User: The target is an SH3 domain-containing protein from Actinomycetes, possibly just one domain of it, and the binder is a nanobody.

Target sequence: MSIRVLHDHDIPSRRAIRVRPGECVRVGERSPEWPAFVFVVTTNGEGWVPERHLDASRPEAIVCDDYDTQELPVGTGDLVEVLRSDDPSAWSWCRDRDGREGWVPHSALT

Starting nanobody: QVQLVESGGGLVQAGGSLRLSCAASGSISAYWRVGWYRQAPGKQRELVAAIFNDGGTIYADSVKGRFTLSRDNAKNTVYLQMNSLKPEDTAVYYCNVFGKGEYWGQGTQVTVSS

Predicted complex (target, then binder):
């Protein structure tokens, strides 16, 4: 499904990471802006991951579901294809016209 | 708001050692994580080592066994001892704190020659 972007989304400078089921990650604080997300630190990097992808163990958790933190930079008026919507996090995995993929917040699409 | 100042960078031959220091203007024990990152030219900034408020540490696989992170809470200072340095360790090294906010230092250059 293609959607016209309503608001700009700039991506963070932090390198994207992917966490896979079975990985042990160190869990930090909940995002004040995005309450579904907690910050995780791994030997491969760090980023914001939806808490439901982790088990309940703390201060270290086991990843239960695969997650890629890659975000897609978009500008107002851009056309993106929504490949997967994730309502609990309020983000969707999208593809731009150049074939780049990543998460876009629903606030940029509605 | 805390200010972070890195020091101890420089030019060193492969196999050598350096000790980086990060002096904080305030209490570093207030942050759940304090760490070191590095950025080589043309690359994104990557985690090198972190120490958490409970004393636990994490090291990037590429530096494990060669680098040691430590802290002195009385001096509000974090150290990165870098041994067995390789040319691929060449980068600007940044100190970072994360918790109730995220703050970065200005960076210190480390250059490892063959």
């Amino acid at each position: 499904m293609s959607i016209r972007v309503l608001h700009d989304h700039d991506i963070p400078s932090r390198r994207a990471i992917r966490v896979r089921p079975g990985e042990c990650v160190r869990v930090g604080e909940r995002s004040p802006e995005w309450p579904a997300f907690v910050f995780v630190v791994t030997t491969n990097g760090e980023g914001w991951v939806p808490e439901r992808h982790l088990d309940a163990s703390r201060p270290e958790a086991i990843v239960c579901d695969d997650y890629d933190t890659q975000e897609l930079p978009v500008g107002t008026g851009d056309l993106v294809e929504v490949l997967r919507s994730d309502d609990p996090s309020a983000w969707s995995w999208c593809r731009d016209r150049d074939g780049r993929e990543g998460w876009v917040p629903h606030s940029a699409l509605t | 708001q805390v200010q972070l100042v890195e020091s101890g960078g420089g030019l060193v031959q492969a196999g050598g050692s350096l000790r980086l220091s990060c002096a904080a203007s305030g209490s570093i024990s207030a942050y759940w994580r304090v760490g070191w990152y590095r950025q080589a030219p043309g690359k994104q900034r990557e985690l090198v080592a972190a120490i958490f408020n409970d004393g636990g540490t994490i090291y990037a696989d590429s530096v494990k066994g060669r680098f040691t992170l430590s802290r002195d809470n009385a001096k509000n200072t974090v150290y990165l001892q870098m041994n067995s340095l390789k040319p691929e360790d060449t980068a600007v090294y940044y100190c970072n704190v994360f918790g109730k906010g995220e703050y970065w230092g200005q960076g210190t250059q480390v250059t490892v020659s063959s």

Where do they meet?

Advisor: The site spans target strands bearing R26 to E29, F39, V41, T42, E46 and W48, plus loops around R14 and T43. The complexes are computer models, so every binding outcome drawn from them is a prediction. Numbering is sequential along each chain, not an antibody scheme.

User: What does R33V in CDR1 do?

Advisor: It ranks lower than the starting design. Arginine forms a salt bridge with target E46, which valine cannot make. That loss may be responsible, but the variant has no reliable modeled placement.

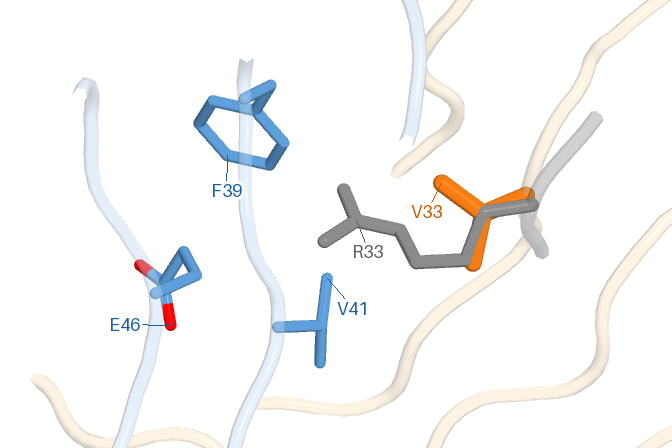
R33V near target F39, V41 and E46, with the old side chain gray, the new one orange and target residues blue. Dashes in these pictures mark polar contacts in a single prediction; only those that persist from model to model count as bonds in the text.

User: And R33K?

Advisor: This ranks far higher and becomes the current lead. Lysine keeps the bridge to target E46, rests against V41 and sheds arginine's close approach to positively charged R14. Binder W32 also gains contact with target R26, and binder F98 and K100 with target E29. A slimmer positive group probably fits better here.

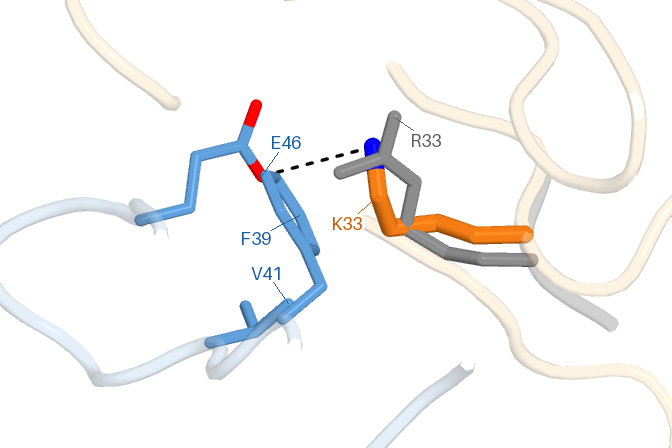
R33K beside target F39, V41 and E46.

User: What about D54Y in CDR2?

Advisor: The design ranks lower. Aspartate pairs with target R26, whereas tyrosine lies against P59 and E60 and hydrogen-bonds to the latter. Binder T57 and I58 pick up target R26, but apparently cannot make up for the lost charge pair.

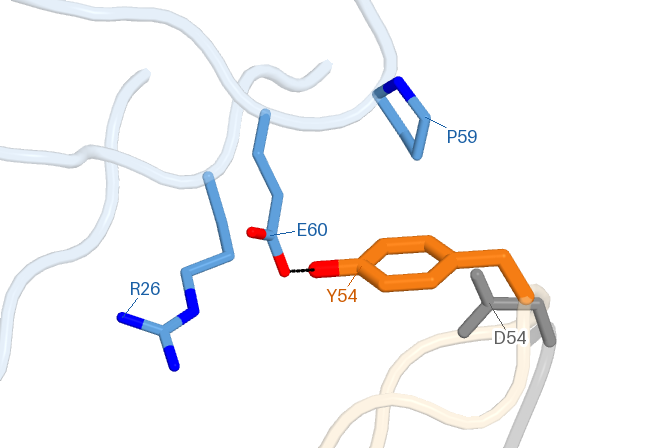
D54Y with target R26, P59 and E60.

User: How does I58L fare?

Advisor: It ranks about level and is not kept. Both similarly sized hydrophobic side chains let this CDR2 position cover target V41, T42 and T43.

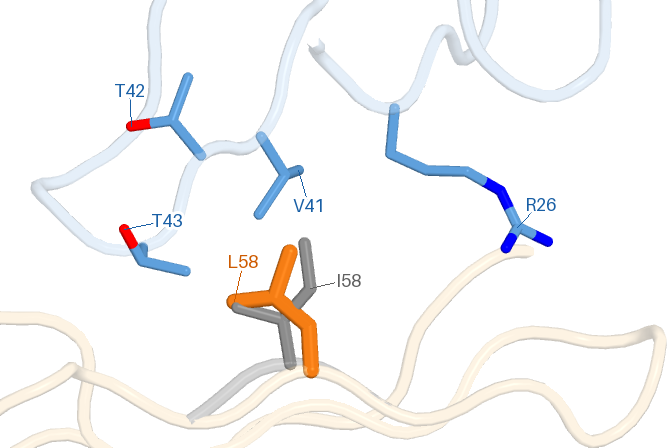
I58L near target R26, V41, T42 and T43.

User: And D54E+I58G+G99A?

Advisor: That ranks far lower, without a dependable pose. It lengthens the acid paired with target R26, removes the side chain covering V41 to T43, and adds a methyl in CDR3 near target E29. Their separate effects are unknown.

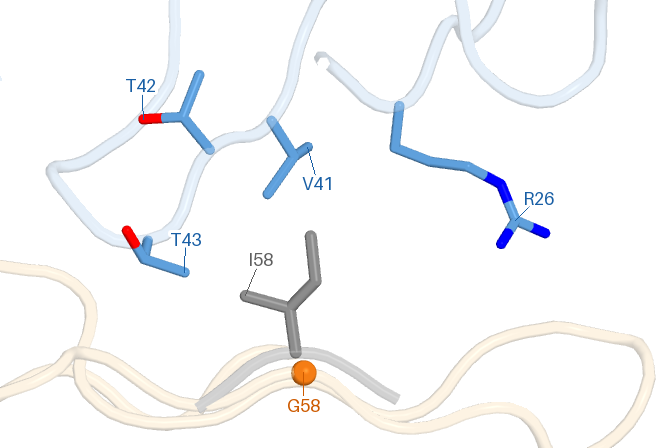
I58G laid onto the earlier design's pose, near target R26, V41, T42 and T43.

User: What happens with F52M?

Advisor: It ranks far lower. Methionine still touches target R26 and V41 from CDR2, but binder W32 loses target R26, and binder F98 and K100 lose target E29. The rigid ring may brace the surrounding interface better than a flexible chain does.

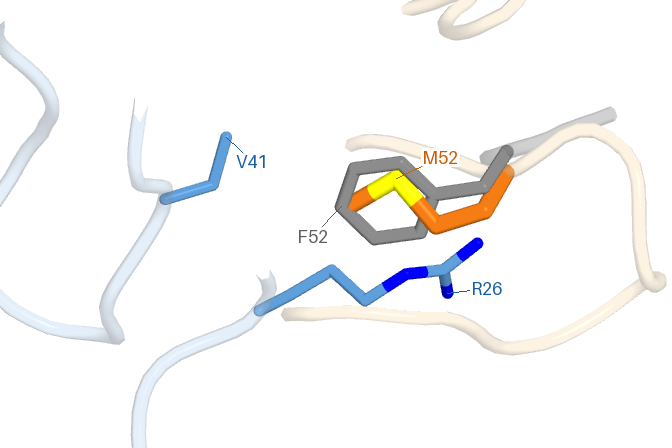
F52M beside target R26 and V41.

User: How about K33L+G56W+F98W?

Advisor: The combination ranks far lower, and its placement is uncertain. Leucine cannot form the bridge to target E46, while the tryptophans add bulk near target R26 and where binder F98 meets target E29, F39 and W48. Charge loss and crowding could both contribute.

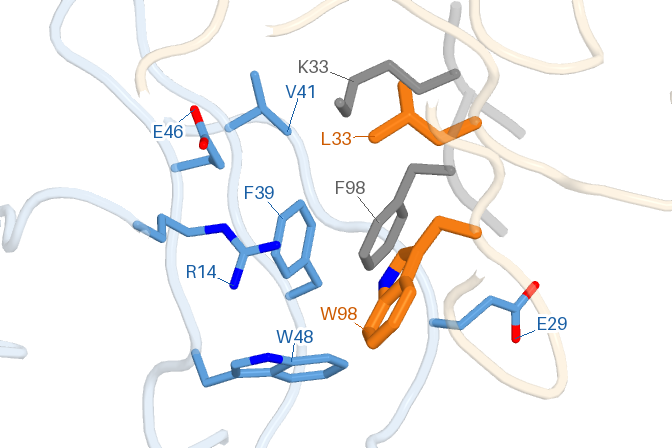
F98W and K33L among target R14, E29, F39, V41, E46 and W48.

User: What does E102D in CDR3 do?

Advisor: It ranks higher, joining R33K in the current lead. The shorter acid keeps the salt bridge to target R14 and no longer sits close to target E46, plausibly easing repulsion. Binder Q44 gains hydrogen bonds to the target backbone at P12 and R14, although binder K33 now approaches that arginine and binder W32 leaves target F39.

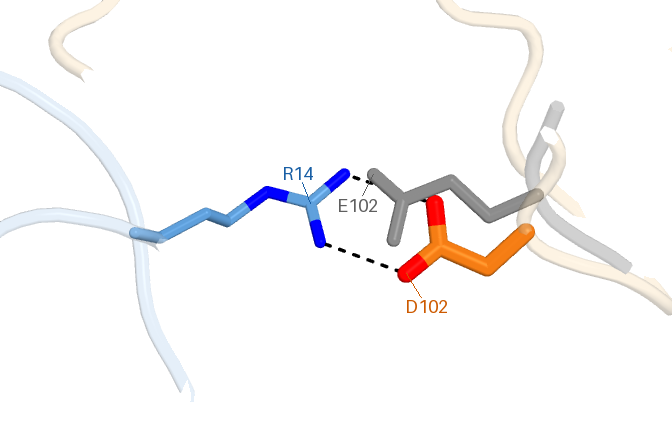
E102D beside target R14.

User: And S29A?

Advisor: The ranking is essentially unchanged, so serine stays. Neither residue makes lasting target contact from this CDR1 position, though binder E46 gains packing against target R15.

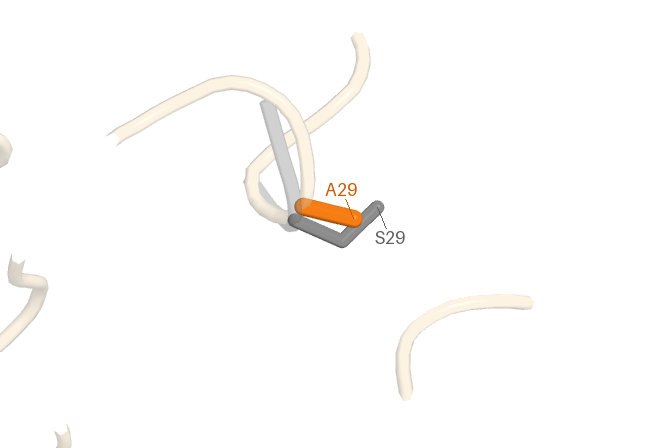
S29A, with no target residue close enough to draw.

User: What comes of G56V+I58L+Y59Q?

Advisor: This design ranks higher and takes over as the current lead. In CDR2, V56 grazes target R26, L58 keeps target T42 and T43 but loses V41, and Q59 brushes target T43 as tyrosine does. Binder D61 now packs against and hydrogen-bonds to that threonine, which may explain the gain. No single change can take the credit.

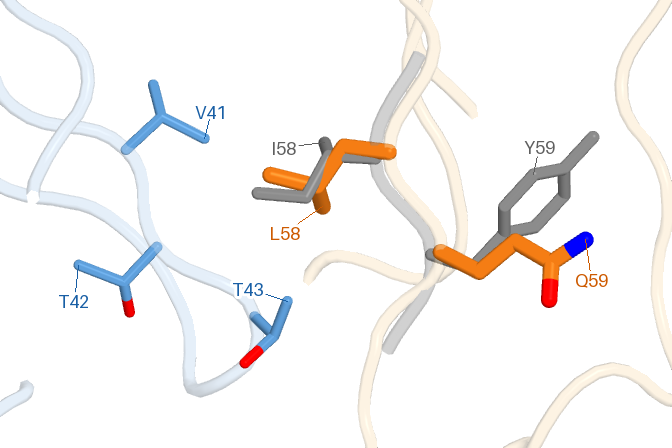
I58L and Y59Q near target V41, T42 and T43.

User: What does D54Y do in this background?

Advisor: Again it ranks lower. Tyrosine trades the bridge to target R26 for contact with P59, and binder W32 loses that arginine while binder L58 gains it. The repeat suggests that target R26 prefers an acidic partner.

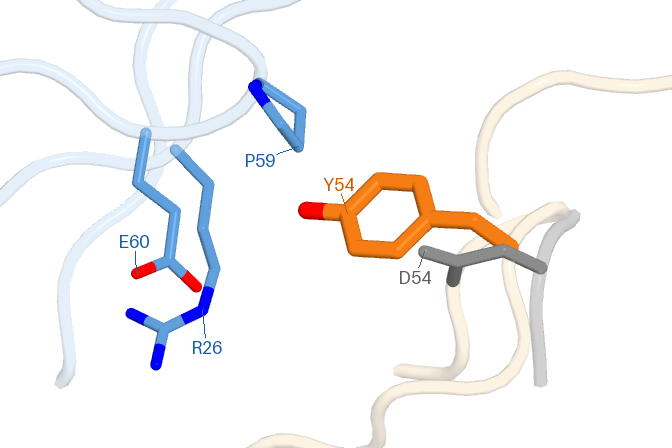
D54Y near target R26, P59 and E60.

User: And K33N?

Advisor: It ranks far lower, with no trustworthy pose. Short, neutral asparagine probably cannot replace lysine's packing on target V41 or its charge pairing with target E46.

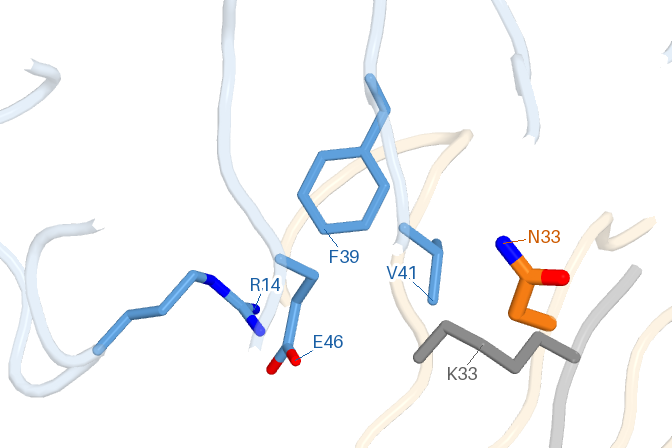
K33N with target R14, F39, V41 and E46.

User: How does L58Q compare?

Advisor: Glutamine ranks lower. It keeps target T43 and swaps packing on T42 for a hydrogen bond to its backbone. Binder Y37 and V56 gain contact with target R14 and R26 respectively, but binder D61 stops packing against target T43. Nonpolar coverage seems more valuable here than the added bond.

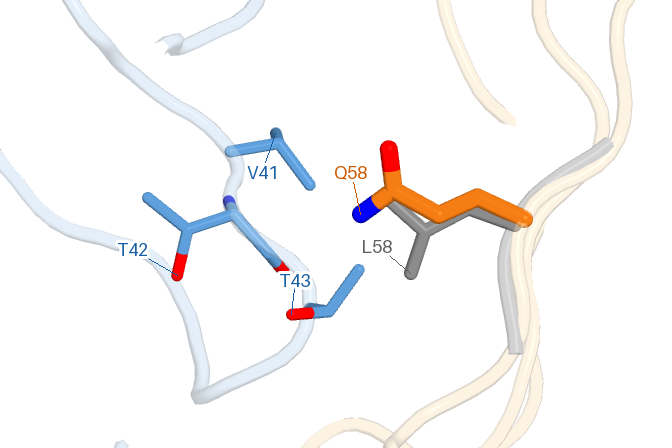
L58Q beside target V41, T42 and T43.

User: What about K33A?

Advisor: This ranks far lower. Alanine reaches neither V41 nor E46 on the target, binder W32 shifts from target R26 toward E29 and F39, and binder Q44 loses its bonds to the target backbone. Removing the like charge near target R14 apparently does not compensate.

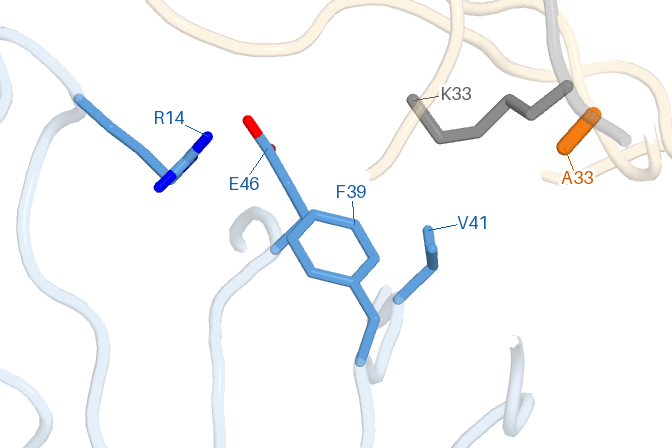
K33A near target R14, F39, V41 and E46.

User: And W32F+Q59S+F98W?

Advisor: Together they rank far lower. The smaller ring at 32 keeps target V27 and G28 but gives up R26 and V41, while the larger ring at 98 keeps target F39 and W48 but gives up E29. Serine, like glutamine, only skims target T43, and binder Q44 lets go of target P12 and R14. Poorer aromatic fit is plausible, but no change is isolated.

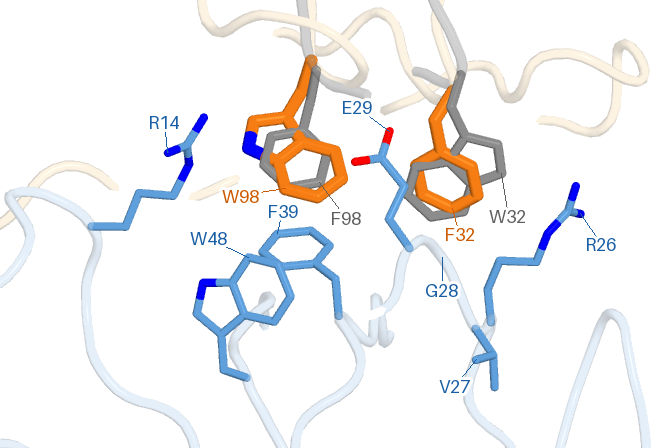
W32F and F98W among target R14, R26 to E29, F39 and W48.

User: What happens with W32N+F52M+G99R?

Advisor: The design ranks far lower and lacks a credible pose. It removes the rings covering target R26 to G28 and V41, and puts arginine where glycine just brushes target E29. F52M is already costly alone, so the others' share is unclear.

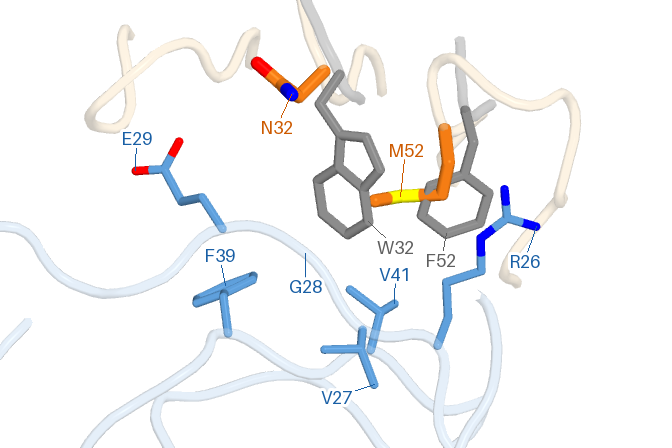
W32N and F52M laid onto the earlier design's pose, near target R26 to E29, F39 and V41.

User: How about K33Y+G99Y+K100Y?

Advisor: It ranks far lower than the current lead. Binder Y33 lies on target F39 and V41 without bridging to target E46. In CDR3, Y99 finds no steady partner, and Y100 loses the backbone hydrogen bond to target E29. Binder Q44 also releases target P12 and R14. The missing salt bridge probably contributes.

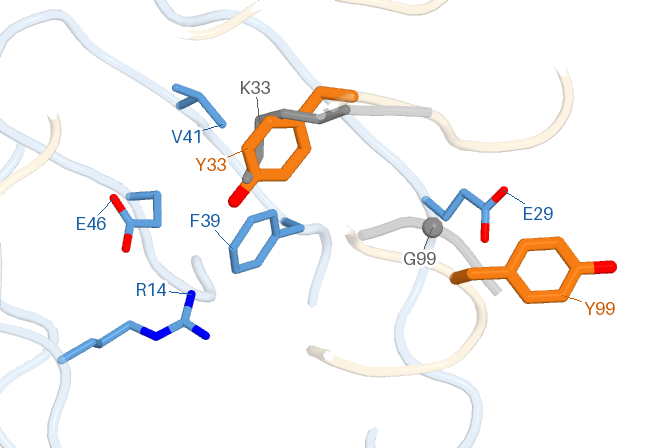
K33Y and G99Y among target R14, E29, F39, V41 and E46.

User: Which design is best overall?

Advisor: The one carrying R33K+G56V+I58L+Y59Q+E102D ranks far higher than the start and has a confidently predicted interface.

Final sequence: QVQLVESGGGLVQAGGSLRLSCAASGSISAYWKVGWYRQAPGKQRELVAAIFNDGVTLQADSVKGRFTLSRDNAKNTVYLQMNSLKPEDTAVYYCNVFGKGDYWGQGTQVTVSS

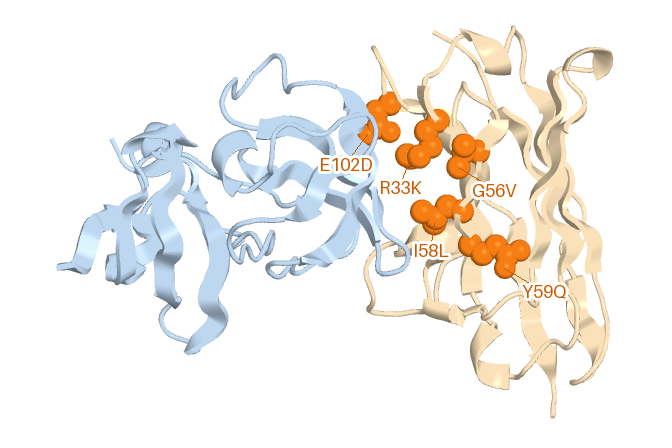
The whole final complex, with the target pale blue, the binder pale orange and side chains that differ from the start as orange spheres.

User: What does this target want from a binder?

Advisor: The predictions favor complementary charges of suitable length: lysine at binder 33 for target E46, and aspartates at 54 and 102 for target R26 and R14. They favor phenylalanine at 52 against target R26 and V41, and a branched hydrophobic residue at 58 over target T42 and T43. Binder W32 and F98 add aromatic cover across the strands, though their replacements appear only in combinations, as do binder V56 and Q59. The framework contributes too, with Q44, R45, E46 and W104 along the target's R14 loop and D61 at target T43.

The predictions disfavor neutral residues at binder 33, methionine at 52, tyrosine at 54 and glutamine at 58. Above all, they argue against giving up a well-placed salt bridge for extra packing.